Designing a minibinder for a CUB domain-containing protein

The target is a CUB domain-containing protein from Clupeocephala, possibly a single domain of it.

Target sequence: EWIFFYFVPSLSTIYFVLMYGHVQSPLYPKPYPADLQKQWNLEVPHGYRINLTFTYLDIEHSANCTSDSLMVLYDRKVLGKFCGQRLTDAHHPGLKSILSPGNRLQLVFVTDSSNPDLQPHHGFSAFYQAIGMI

Starting binder sequence: DDAVTQAAPGRNRRELLAFYRDLLRRVLEQTGDEAKIKNLKPGESLRRTATVRYDGHTYRVVLVVRRGPDDDDDSVGKIRGRLTVTRLDN

The two are predicted to dock like this:
């Protein structure tokens, strides 16, 4: 959880960015809307990798997450595809983290118009942080 | 200014960055705000002023940290800050 300093602009002041951040579904913590497609392009400084951890996930379950899903990609390769609400659901990420191969990571959240269980689903909240390359 | 400004840019850059890093660490330790900064809401900021002893000197440190708003693609989820340091002793 280190800080990246990228300016020494004035005699007594320095600017920095923290090497962690958050991403969450639209309207979180309220239920996510139908017919949504949203993506996030996460980036940390070059020479670091991204560790992504979900603090919450409740996405309507479907076989192989073909309806609503959160997909995590690196360089167009799928690192994981998630849905469900219980830690024991087959495609729920649980407490696992996802470690990107490099300094970028893409999240893609897609929802359709169906809601067969007629229950609200509250989406996801995730935390990412830069870690050093090995 | 004094000790900070006398660590002239370019020649003592590594030492200057270490100085700011160490002061930031001490401010966070004194205030206990690391968790609060981690959990900032979109568009929220935190401002702290602390008096810090470091390397035989006393400094006033002003820390401002902000989490970007959700509707700004360049800043969504990012937490940015600045640290302003004034030496209090001569």

All structures and binding outcomes here are computed predictions, and none has been measured.

Trial 1. Problem: Binder Y20, in the first helix, lies against target I14 and hydrogen-bonds to the backbone of target L11. Compared with the template (the best design so far, here the starting binder), does Y20L improve predicted binding? Solution: No, predicted binding declines, and the variant has no reliable placement on the target. Leucine keeps hydrophobic bulk but gives up the ring and hydroxyl, either of which may matter.

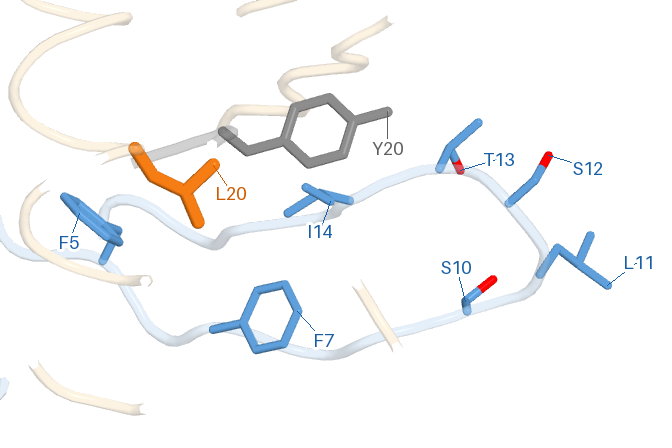
Y20L near target F5, L11 and I14, with the old side chain gray, the new one orange and target residues blue. The close-ups each come from a single predicted structure, whose polar contacts are dashed; the text counts only contacts that most of the models share.

Trial 2. Problem: Binder G81, in the third strand, pairs backbone to backbone with target F16. Does G81A push predicted affinity up or down? Solution: Down, and no trustworthy complex emerges. The paired strands may leave too little room for even a methyl group.

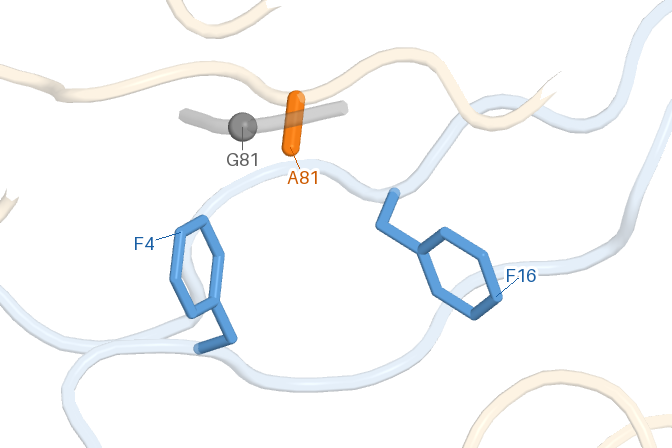
G81A with target F4 and F16.

Trial 3. Problem: Binder K78, in the loop before the third strand, grazes target Y128. Would K78L count as an affinity-maturing change in the prediction? Solution: Yes, predicted affinity matures, and K78L joins the template. Leucine rests against target E43. Elsewhere, binder E34 and K38 reach target W2, binder R67 trades packing against target H22 for a hydrogen bond to its backbone, and binder I79 leaves target Y20. An uncharged, greasy side chain probably settles into this largely nonpolar neighborhood more easily than lysine.

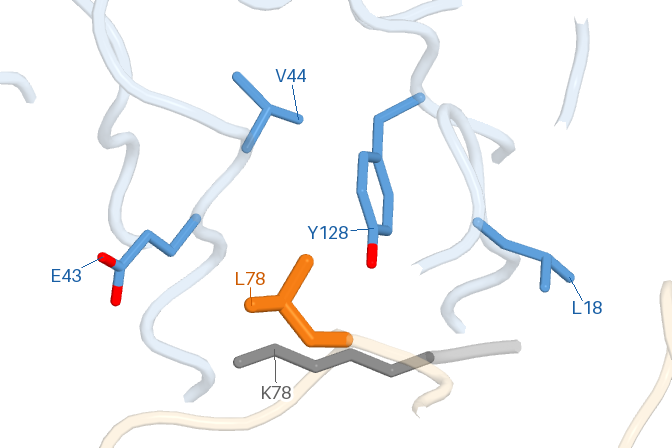
K78L with target L18, E43, V44 and Y128.

Trial 4. Problem: Binder R82, in the third strand, lies across target T13 and Y15. Does R82K leave modelled binding better or worse than the template's? Solution: Neither; it looks about equal, and the template keeps arginine. Lysine touches the same residues, suggesting that either long, positive side chain serves.

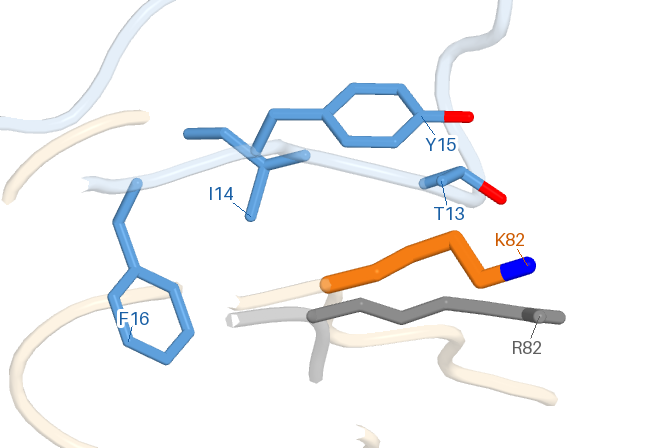
R82K beside target T13 and Y15.

Trial 5. Problem: Binder L24, in the first helix, nestles against target I3 and F5. Is predicted binding improved by L24K? Solution: No, it declines sharply, and the binder finds no dependable position. Lysine likely forces a charge into a hydrophobic patch, where shedding its surrounding water is costly.

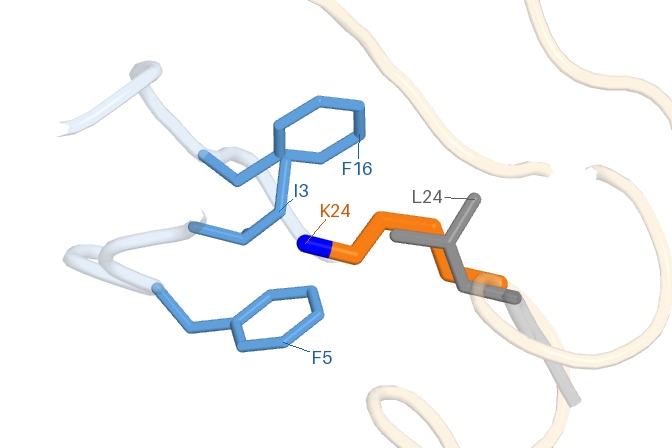
L24K, overlaid on the earlier design's pose, with target I3, F5 and F16.

Trial 6. Problem: Binder V76, in the loop before the third strand, contacts target W40. Which way does V76P move computed affinity? Solution: Far down, with no credible bound arrangement. Proline restricts the backbone and removes its amide hydrogen, which may deny the loop the shape it needs.

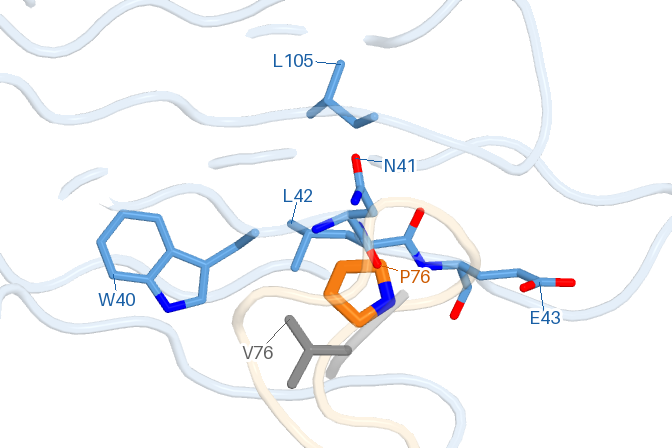
V76P, overlaid on the earlier design's pose, near target W40, N41 and L42.

Trial 7. Problem: Binder E34, in the second helix, leans on target W2. Is E34D expected to mature affinity? Solution: No, predicted affinity erodes. Aspartate makes no lasting contact with the target. Binder L28 also loses target W2, binder D70 loses target W40, and binder R67 loses its hydrogen bond to target H22. The charge is unchanged, so the likelier causes are aspartate's shorter reach and its poorer fit in helices.

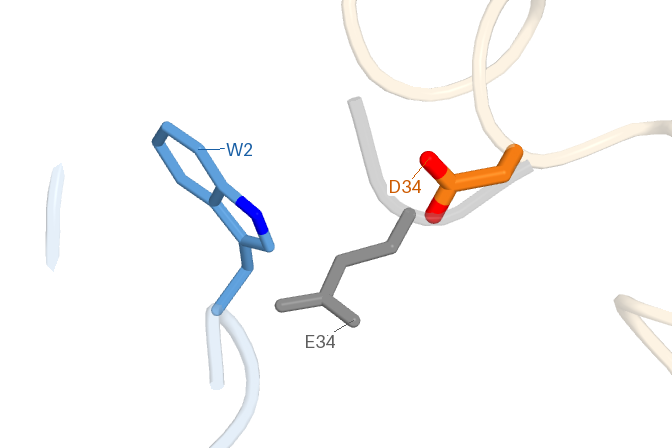
E34D beside target W2.

Trial 8. Problem: Binder S75, in the loop before the third strand, only brushes target N41. Is modelled binding better or worse with S75L? Solution: Much better, and S75L joins K78L in the template. Leucine fits against target V23, W40 and L42, and the binder repositions. In the first helix, L17 gains target F5 while R21 and L24 gain target W2; binder E34 and K38 let go of W2, and that K38 also leaves target Y20. Leucine probably covers a hydrophobic patch that small, polar serine could not use.

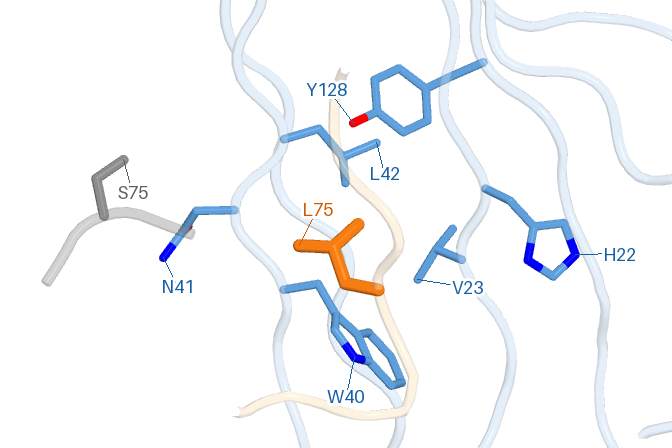
S75L with target V23, W40, N41 and L42, the old binder overlaid on the new pose.

Trial 9. Problem: Binder L24 now touches target W2, I3 and F16. Against the template, does L24I improve predicted binding? Solution: No, it is on a par, and leucine stays. Isoleucine keeps those contacts and adds target F5, while binder A7 reaches target L11. Alongside L24K, this suggests that hydrophobic character matters more here than exact branching.

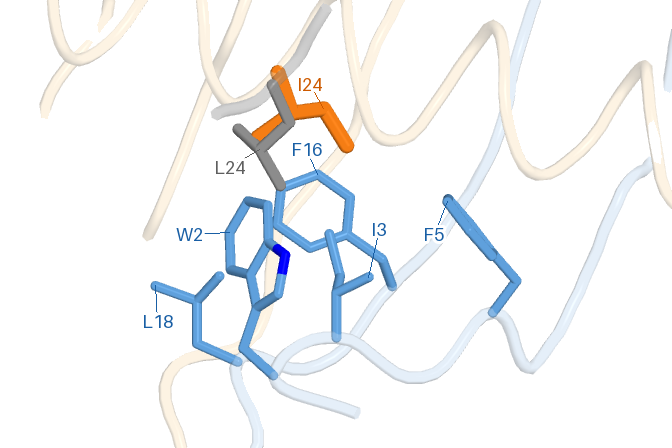
L24I among target W2, I3, F5 and F16.

Trial 10. Problem: Binder G77, in the loop between L75 and L78, skims target Y20, G21 and Y128. Does G77A raise or lower predicted affinity? Solution: It lowers it greatly, leaving the binder's placement uncertain. The loop may need a bend that glycine makes easily, or there may be no space for a side chain.

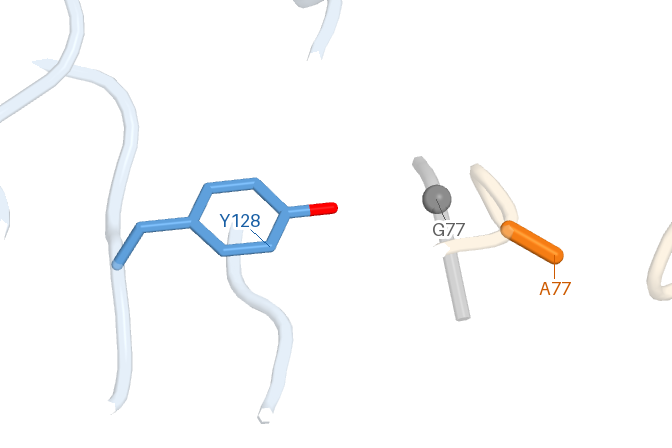
G77A near target Y128.

Trial 11. Problem: Binder R13, in the first helix, has no persistent contact with the target. Would R13P be an affinity-maturing substitution in the model? Solution: No, modelled affinity erodes severely, and no convincing complex forms. Direct contacts do not explain this. Proline may distort the helix that presents binder Y20, R21 and L24 to the target.

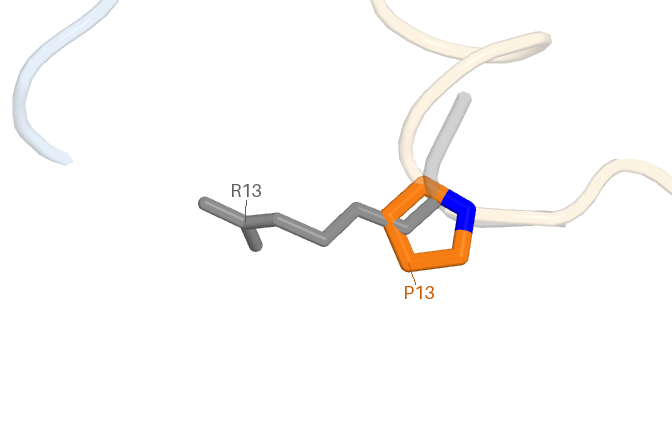
R13P, overlaid on the earlier design's pose, with no target residue close enough to draw.

Trial 12. Problem: Binder Y20 now sits against target F5 and I14, still hydrogen-bonding to the backbone of target L11. Does Y20I make computed binding better or worse? Solution: Much worse, with no reliable docking. Both leucine and isoleucine fall short here, so the site seems to want tyrosine's ring, its hydroxyl or both.

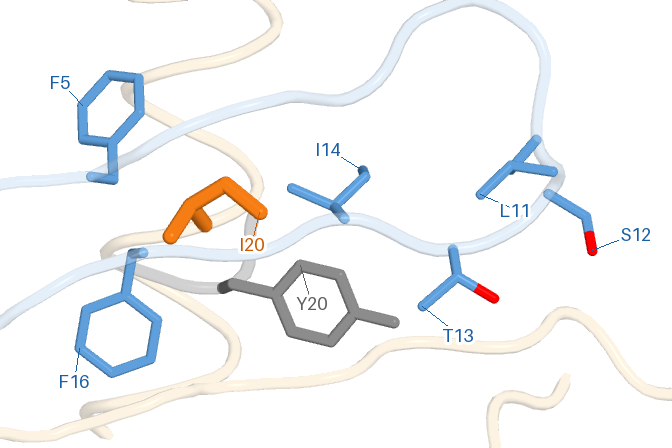
Y20I near target F5, L11 and I14.

Trial 13. Problem: Binder L78, in the loop, is now surrounded by target V17, M19, Y20, V44 and Y128. Does L78V improve on the template's predicted binding? Solution: No, it declines steeply, and the bound position becomes doubtful. Valine is hydrophobic too, but it is shorter and branches next to the backbone. With lysine also behind leucine, the pocket appears to need both nonpolar character and reach.

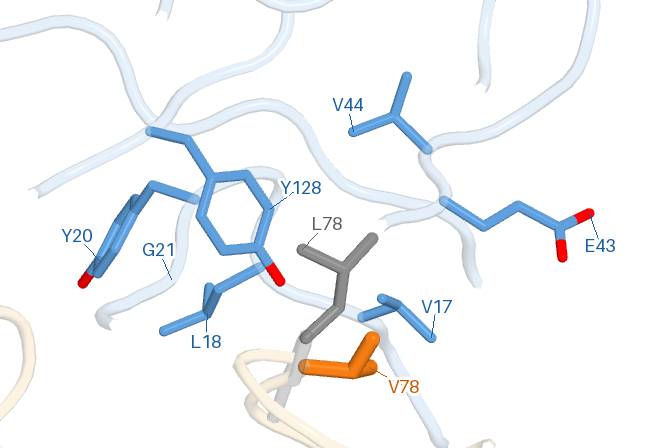
L78V among target V17, Y20, V44 and Y128.

Trial 14. Problem: Binder R21, in the first helix, stretches over target W2, I3 and F5. Does R21H send expected affinity up or down? Solution: Far down. Histidine retains only target F5. Arginine's long chain and flat tip can lie along aromatic rings, and the shorter histidine probably cannot span this surface.

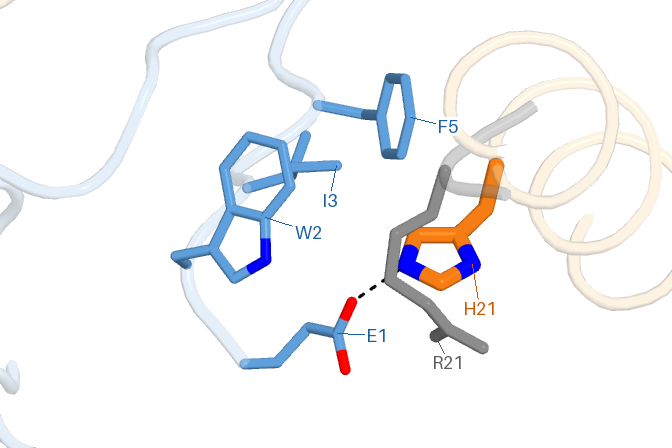
R21H with target W2, I3 and F5.

Trial 15. Problem: Binder D2, in the N-terminal tail, makes glancing contact with target L11. Does D2E mature predicted affinity? Solution: No, it stays about flat, and the template keeps aspartate. Glutamate forms no consistent contact, so exchanging acids at this fringe position seems to matter little.

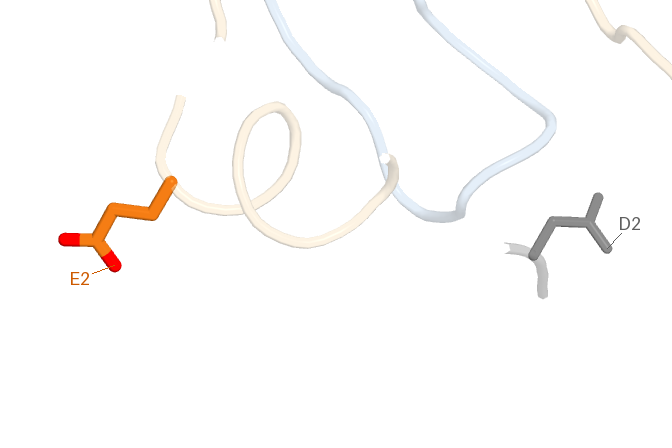
D2E, the old binder overlaid on the new pose, with no target residue close enough to draw.

Trial 16. Problem: Binder V65, in the second strand, presses against target F16. Does V65N leave the binder with better or worse modelled binding? Solution: Far worse. Asparagine merely grazes target F16 and L18, the binder moves, and its R21, L24 and R25 all lose target W2. A polar amide is probably a poor partner for these nonpolar residues, and asparagine also favors strands less than valine does.

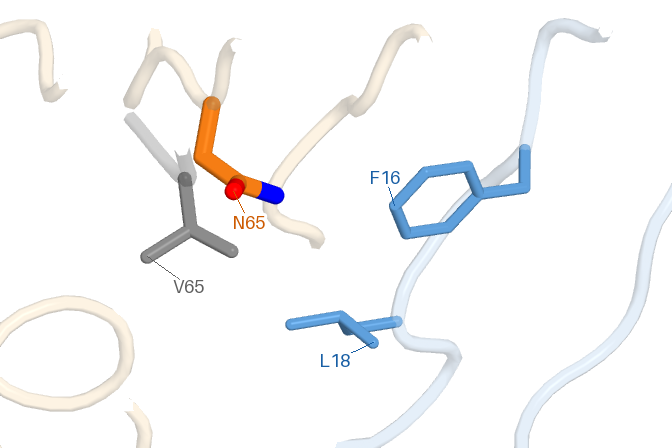
V65N beside target F16 and L18.

Trial 17. Problem: Binder V4, in the N-terminal tail, lightly touches target L11. Is predicted binding improved over the template with V4G? Solution: No, it declines greatly. Glycine holds no contact, and the binder settles differently: its R21, L24 and R25 leave target W2, its E34 and K38 return there, and that K38 regains target Y20. This partly reverses the rearrangement seen with S75L. Valine's faint contact does not explain so large an effect.

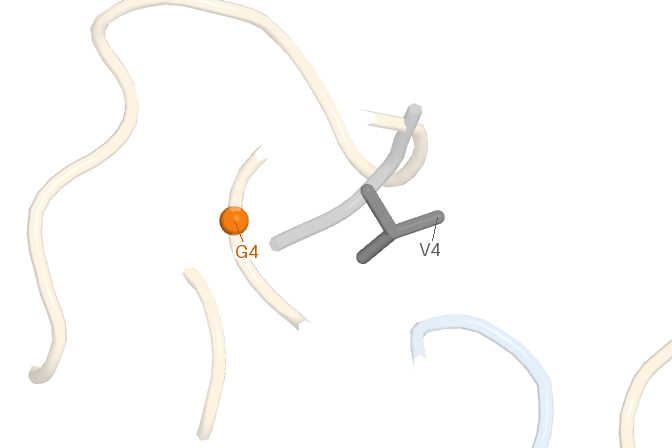
V4G, the old binder overlaid on the new pose, with no target residue close enough to draw.

Trial 18. Problem: Binder G77 lies in the loop, just within reach of target Y20, G21 and Y128. Does G77M push computed affinity up or down? Solution: Far down, with no believable placement on the target. Small alanine and long, flexible methionine both fare badly, which points to a need for glycine's backbone freedom or its lack of a side chain.

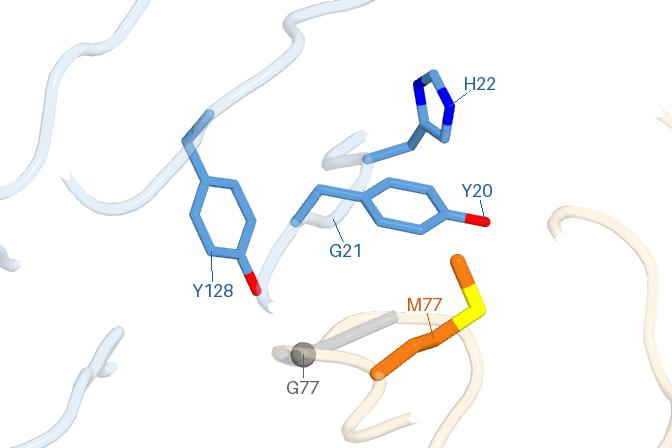
G77M near target Y20, G21, H22 and Y128.

The best design overall is the template from trial 8, carrying K78L and S75L. It is predicted to bind far better than the starting binder, and its interface is modelled with confidence.

Final binder sequence: DDAVTQAAPGRNRRELLAFYRDLLRRVLEQTGDEAKIKNLKPGESLRRTATVRYDGHTYRVVLVVRRGPDDDDDLVGLIRGRLTVTRLDN

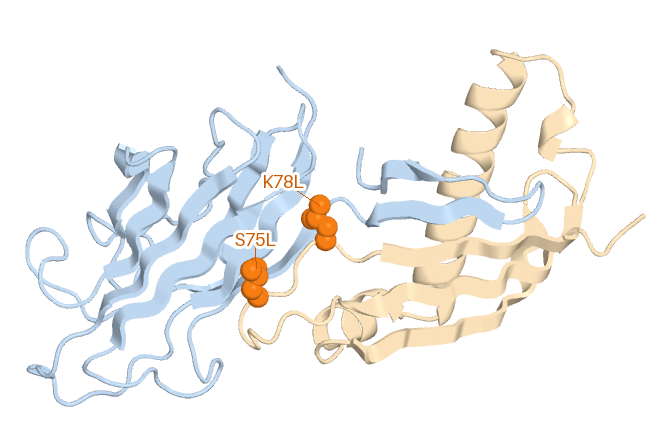
The whole final complex, with the target pale blue, the binder pale orange and the side chains changed from the start as orange spheres.

What does this target want from a binder? The predictions favor a strand that pairs with the target's own: binder I79, G81, L83 and V85 make backbone hydrogen bonds with target L18, F16, I14 and S12. Glycine is preferred to alanine at binder position 81, while arginine or lysine serves at 82.

In the preceding binder loop, they favor leucine at 75 against target V23, W40 and L42, and leucine at 78 among target V17, M19, Y20, V44 and Y128. Between them belong V76, whose backbone bonds to target H22, and G77. Binder D72 and D74 also form salt bridges with target K38, although neither was varied.

Over target W2, I3, F5, I14 and F16, the predictions favor broad nonpolar coverage from the binder: tyrosine at 20, with its hydrogen bond to target L11, long arginine at 21, leucine or isoleucine at 24, and valine at 65.

They disfavor charged or polar replacements at binder positions 24 and 65, shorter side chains at 21 and 78, aliphatic ones at 20, and added side chains at 77 and 81. Proline at 13 or 76 and glycine at 4 are also best avoided; positions 4 and 13 show that a residue with little direct contact can still matter to predicted binding.